User: The target is a flavodoxin from an unclassified Clostridium: MMKINVIYYSSTGNTKKMAELIASGAKENGAEVNLFTMDSASENEIKDCDIVLLGSPAMGAENLEETEVEPFIESIEGEVSGKKMILFGSYGWGGGAFMDEWEQRMEDNGAELLEKSVVVKGEPEGEDSDKLVELGRRISK
The starting design is a 91-residue minibinder: QFTLDDLRRLLYYMNKQRPYYEGQSADEIIKEGLRKLGIDPNLVEVIESEDGTEATIRFKGPDGEDVDVVLPSSVLNYSDEEIDRLVRKYQ

Folding the sequences together gives this model.
Amino acid sequence: MMKINVIYYSSTGNTKKMAELIASGAKENGAEVNLFTMDSASENEIKDCDIVLLGSPAMGAENLEETEVEPFIESIEGEVSGKKMILFGSYGWGGGAFMDEWEQRMEDNGAELLEKSVVVKGEPEGEDSDKLVELGRRISK
Amino acid sequence: QFTLDDLRRLLYYMNKQRPYYEGQSADEIIKEGLRKLGIDPNLVEVIESEDGTEATIRFKGPDGEDVDVVLPSSVLNYSDEEIDRLVRKYQ
């Protein structure tokens, strides 16, 4: 049985909704799916799954959040070599450019990014919701 | 009347609030800033670029002319000096 961990930070709930939509799609194929917030997760949640998804919104001018997200990423960077991973997140002003840098950072640390990261402007609705559910279905096959 | 000094005050305020924005549009951020500073949001129009990377604040100048100030999203990371330099371009 495939095990998928989804680890995210969300302030206003947009990224949390993205995580929940992905998880719902992945559960349709019988995968074990566990959701964690970054303040409740550690390197164990990175290591103890087949695929890890990391989610964070863009904060400020397209940066990762400084008090929970940045320290979490720093704490787990040594454990991602060869790890199958997907990144996702929400953005507002700035077009989602924060994700390109985050992708590069994880690849530089050895992560295997399975697909292009998913970014959504604001709250996921309509087609954005469908794409997130489909992502979950796709990775859990 | 919205002035360049009001714009400077707005940009300083937005910079200090930078860590708290998640998923908000330029229009939402700018209008919230104006309200917090006690400035009538109806004094400006916010025009967002198609790709979301820029926003234009449009307001009436002293002679009734339209003044357009283009803000990149990176303005949220500007230092006070960079903000002052940006505002001076429109004086």
Where do they meet?

Advisor: Mostly at the target's loops around S10 to T12, P57 to E62 and G92 to G95. Target W93 is surrounded by binder residues including M14, A26, I29, A55, L71 and L76. Binder E22 hydrogen-bonds to target S10, S11 and T12, while binder R18 and E48 form salt bridges with target E66 and K121, respectively. Every structure and outcome here comes from prediction, not from experiment.

User: What does P19A+Y21Q do?

Advisor: The mutant ranks about the same, so the starting sequence remains the working design. A19 loses proline's faint contact with target M59. Q21 rests against target T12, whereas tyrosine only skimmed A58 to G60. The changes may be minor, or may cancel.

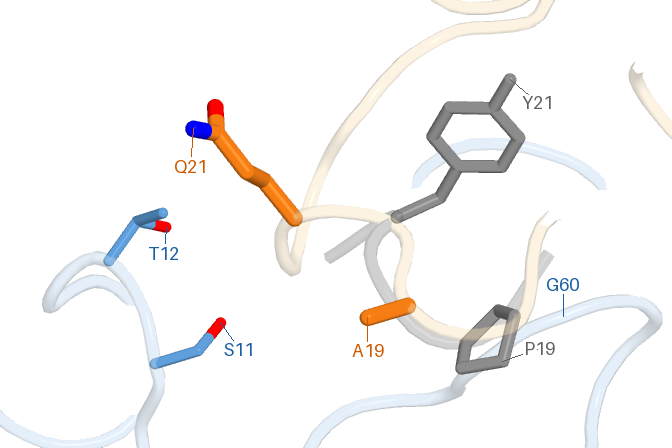
P19A+Y21Q near target S11, T12 and G60, with old side chains gray, new ones orange and target residues blue. These views use one predicted model apiece and draw its polar contacts as dashes; a bond that most other predictions lack is treated as absent in the text.

User: And I29F+N77M?

Advisor: It ranks worse. I29 lay against target W93 and N77 grazed target A61 and N63, but the mutant cannot be placed reliably. Phenylalanine might crowd the tryptophan, though either mutation could be responsible.

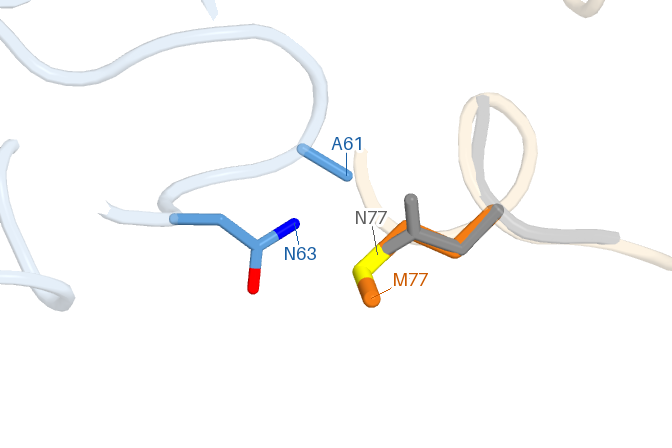
N77M near target A61 and N63, with the mutant laid onto the earlier design's pose.

User: What about P19K+S73Y?

Advisor: The calculation favors it, and it becomes the working design. K19, like proline, only brushes target M59. In helix 3, S73 touched just target W93, while Y73 also covers A61, E62 and G94. Binder Y21 gains a backbone hydrogen bond to target G60, although E22 loses its bond to target S10 and V75 eases off W93. The ring's wider reach plausibly helps, but the mutations are not separated.

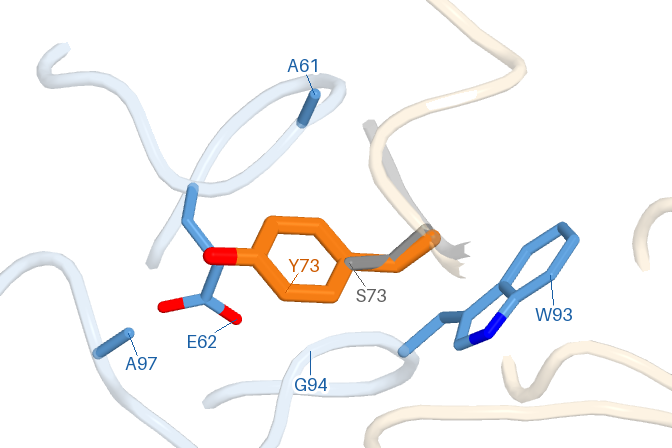
S73Y with target A61, E62, W93, G94 and A97.

User: How does K19R+A26G fare?

Advisor: This pair is disfavored. R19 gains a salt bridge to target E66, but G26, lacking alanine's methyl group, nearly loses touch with target W93. Glycine can also loosen a helix, here helix 2, so those costs may outweigh the new charge pair.

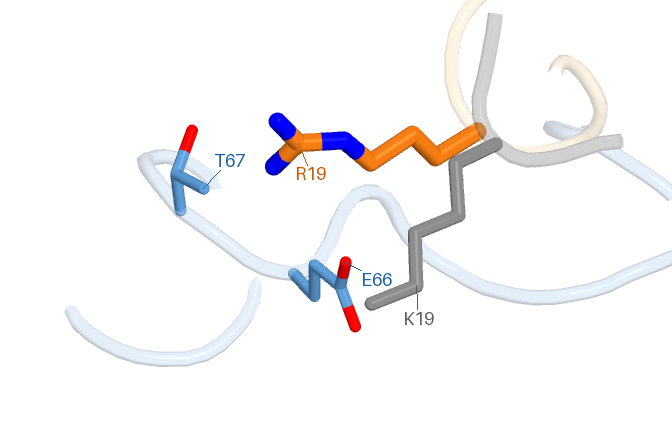
K19R with target E66 and T67.

User: And Y73F?

Advisor: It ranks worse. Phenylalanine meets the same target residues, A61, E62, W93 and G94, so the contacts do not explain the drop. The hydroxyl may simply suit a partly exposed position.

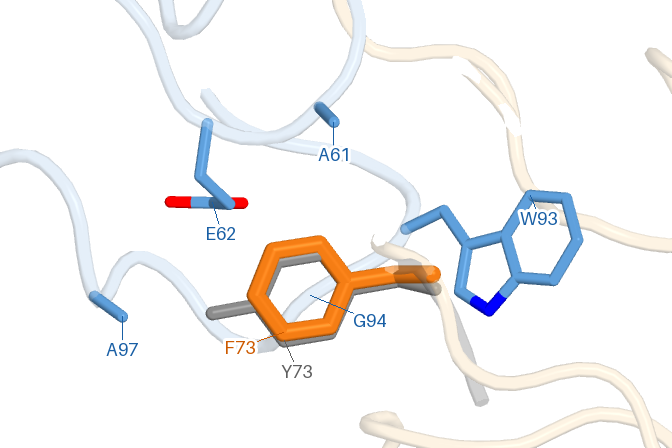
Y73F with target A61, E62, W93, G94 and A97.

User: What happens with R18F?

Advisor: The ranking is essentially unchanged, and R18 stays. In the working design this helix 1 arginine only skims target G60, while phenylalanine sits against it. Binder E22 gains hydrogen bonds to target S10 and N14, but Y21 loses its backbone bond to G60, suggesting an even trade.

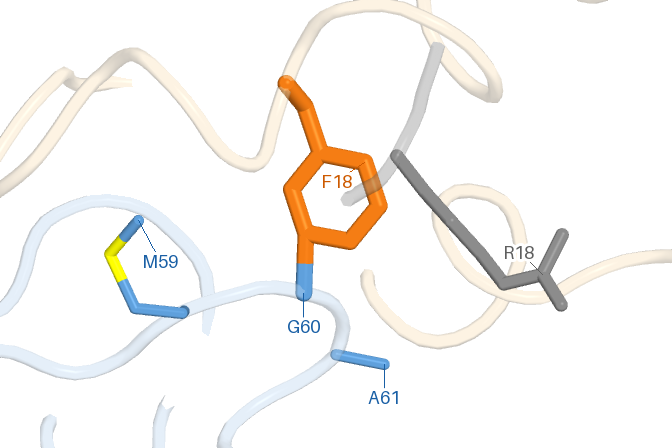
R18F with target M59, G60 and A61.

User: How about L71E?

Advisor: The calculation disfavors it. Leucine in strand 3 presses against target W93, and glutamate hardly reaches it. A charged group is probably a poor substitute for a nonpolar surface beside the indole ring.

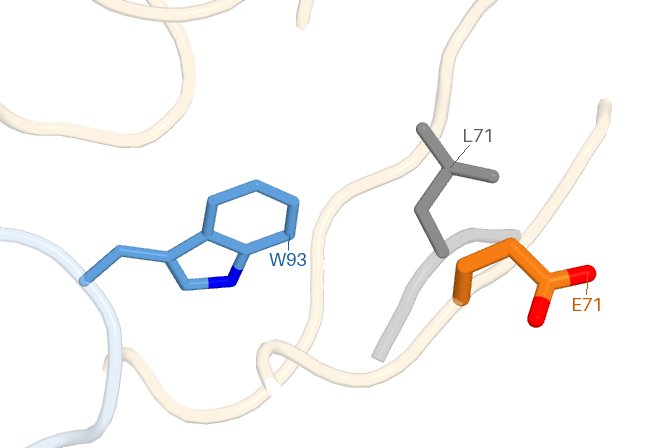
L71E beside target W93.

User: And A26L?

Advisor: It ranks far worse. Alanine fits against target W93, whereas the leucine mutant has no dependable docked arrangement. There is likely room for a methyl group here and little more.

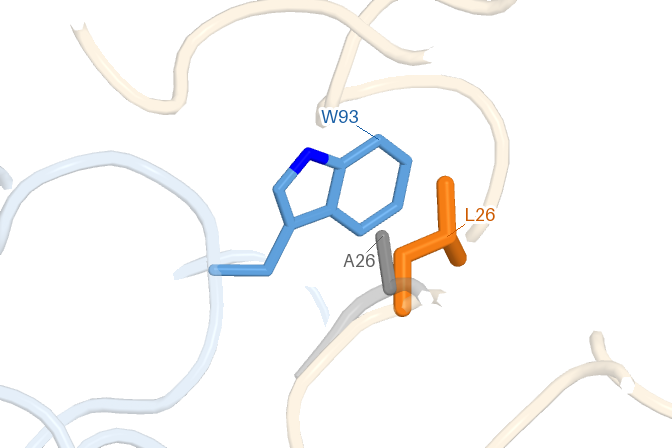
A26L beside target W93.

User: What does V75F do?

Advisor: This mutant is disfavored. Valine in helix 3 sits at the edge of target W93, and with phenylalanine the binder's placement becomes uncertain. A light contact need not mean space for a ring.

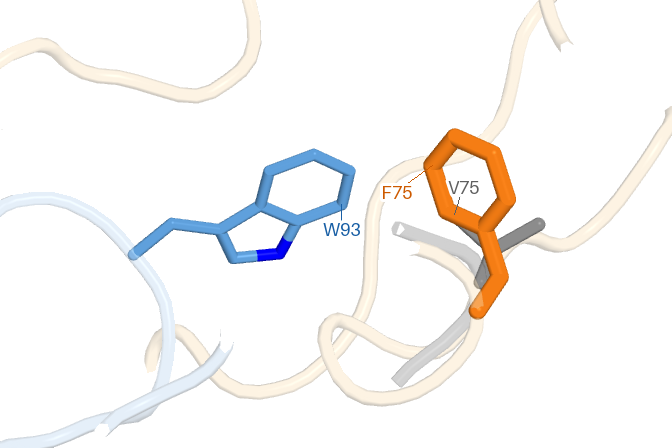
V75F beside target W93.

User: What about S25H?

Advisor: It ranks worse. The loop serine grazes target G92 and W93, while histidine leans on target K121. Binder E22 gains hydrogen bonds, but Y21 loses its bond to target G60 and L76 leaves target A61. The larger side chain may shift the binder away from that loop.

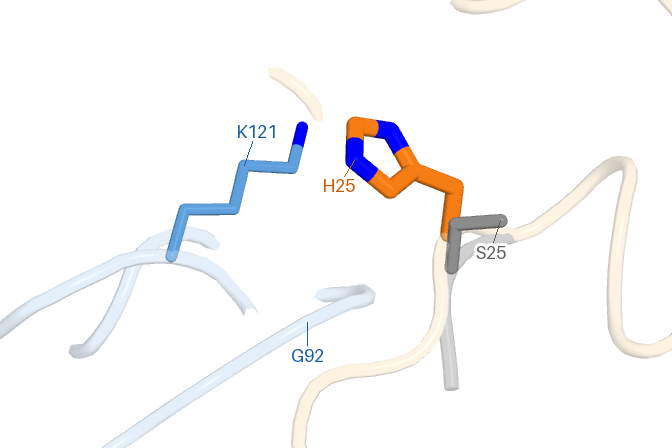
S25H with target G92 and K121.

User: And E22P+E48V?

Advisor: The calculation strongly disfavors it. E22 hydrogen-bonded to the backbone of target S11 and T12, and E48 paired with target K121. Neither replacement can supply those interactions, and no reliable complex emerges. Proline may also distort the loop, but the loss cannot be assigned to either mutation alone.

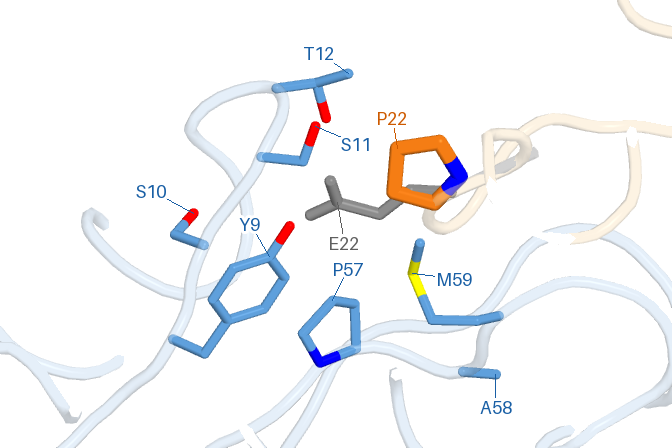
E22P with target Y9 to T12 and P57 to M59.

User: How does G52D fare?

Advisor: It ranks better and is carried into the working design. Glycine offered only a backbone hydrogen bond to target G94. Aspartate keeps it, hydrogen-bonds to target Y91 and forms a salt bridge with K121. A short acid appears well matched to that neighboring hydroxyl and positive charge.

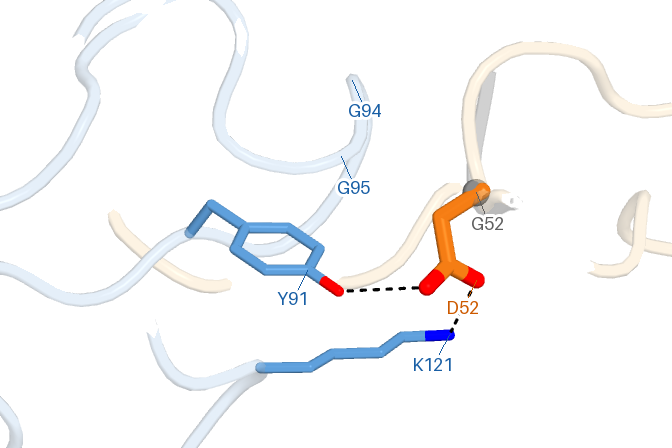
G52D with target Y91, G94, G95 and K121.

User: What about D51T+L76V?

Advisor: The pair ranks worse. Binder position 51 just brushes target G95 either way. L76 spanned target G60, A61 and W93, while the shorter valine keeps only A61. That lost reach is a plausible cause, though D51T may contribute.

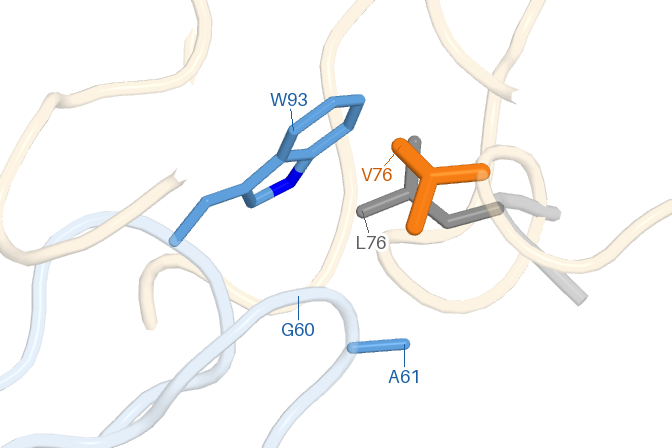
L76V with target G60, A61 and W93.

User: And G23D?

Advisor: It is strongly favored and joins the working design. The loop glycine hovered near target N14, A58 and Y91 with little contact. Aspartate hydrogen-bonds to target T12, N14 and S90, nestles against P57 and Y91, and makes a backbone bond to A58. It seems to fill a vacant polar pocket whose hydroxyl and amide groups suit a carboxylate.

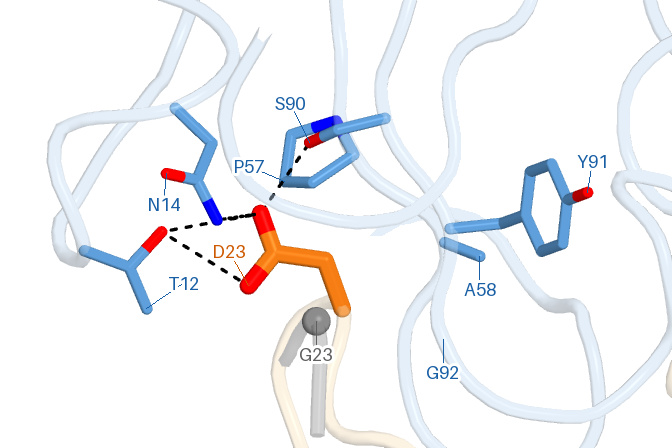
G23D with target T12, N14, P57, A58, S90, Y91 and G92.

User: What does L71M do?

Advisor: The calculation is indifferent, so leucine stays. Methionine preserves the contact with target W93. Together with L71E, this suggests that nonpolar character matters more here than exact shape.

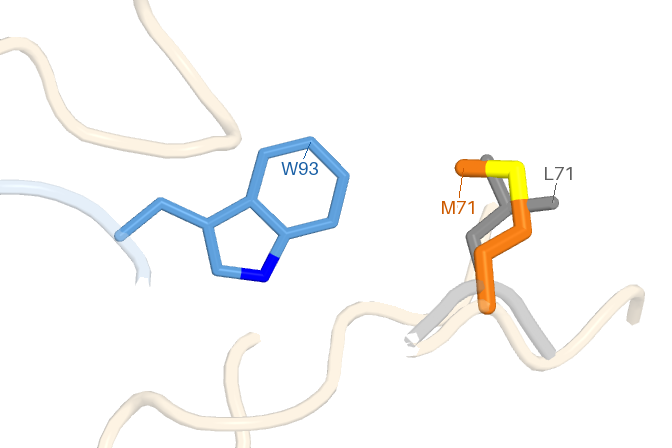
L71M beside target W93.

User: How about D23W?

Advisor: It ranks far worse. Tryptophan still touches target T12 and N14, but loses all of aspartate's hydrogen bonds and its contacts with P57, S90 and Y91. The ring is probably too bulky for the pocket and cannot accept those side-chain bonds.

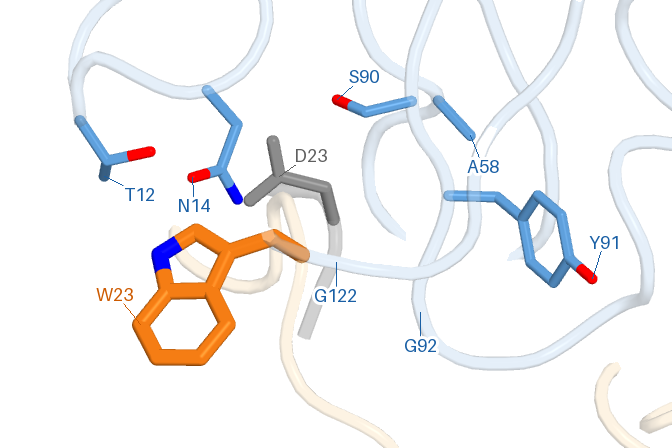
D23W with target T12, N14, A58, S90, Y91, G92 and G122.

User: And L76F?

Advisor: It is disfavored. Phenylalanine reaches target G60, A61 and W93 just as leucine does, but neighboring binder V75 loses its contact with W93. The ring may disturb the fit of helix 3, although the evidence is thin.

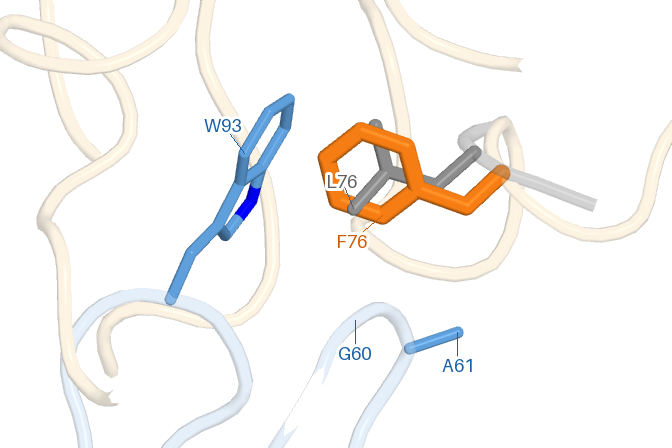
L76F with target G60, A61 and W93.

User: Which design comes out best overall?

Advisor: The one carrying P19K+G23D+G52D+S73Y. It ranks far better than the start, with a confidently predicted interface in which K19 now forms a salt bridge with target E66.
Its sequence is: QFTLDDLRRLLYYMNKQRKYYEDQSADEIIKEGLRKLGIDPNLVEVIESEDDTEATIRFKGPDGEDVDVVLPYSVLNYSDEEIDRLVRKYQ

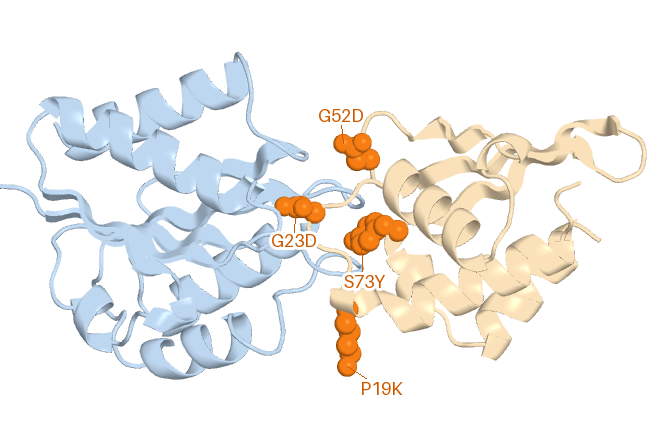
The final complex, with the target pale blue, the binder pale orange and side chains that differ from the start as orange spheres.

User: What does this target want from a binder?

Advisor: The predictions favor acidic side chains at its polar sites. The clearest case is binder D23, bonded to target T12, N14 and S90. Binder D52 serves target Y91 and K121. E22 against target S11 and T12, and E48 against K121, also look worth keeping, though they are only changed together.

Around target W93, the predictions favor a close, mostly nonpolar fit from the binder: a small alanine at 26, leucine or methionine at 71, valine at 75, leucine at 76, and tyrosine over phenylalanine at 73. Binder M14 and A55 complete that lining, and backbone hydrogen bonds from R18, Y21, Q24 and D52 hold the target's G60, W93 and G94.

They disfavor bulky replacements at binder positions 23, 25, 26, 75 and 76, and a negative charge at 71. Mutants that shrink 26 or 76 also rank worse, though each carries a second mutation. An added contact is not enough by itself: the favored side chains appear to match both the space and the chemistry of their site.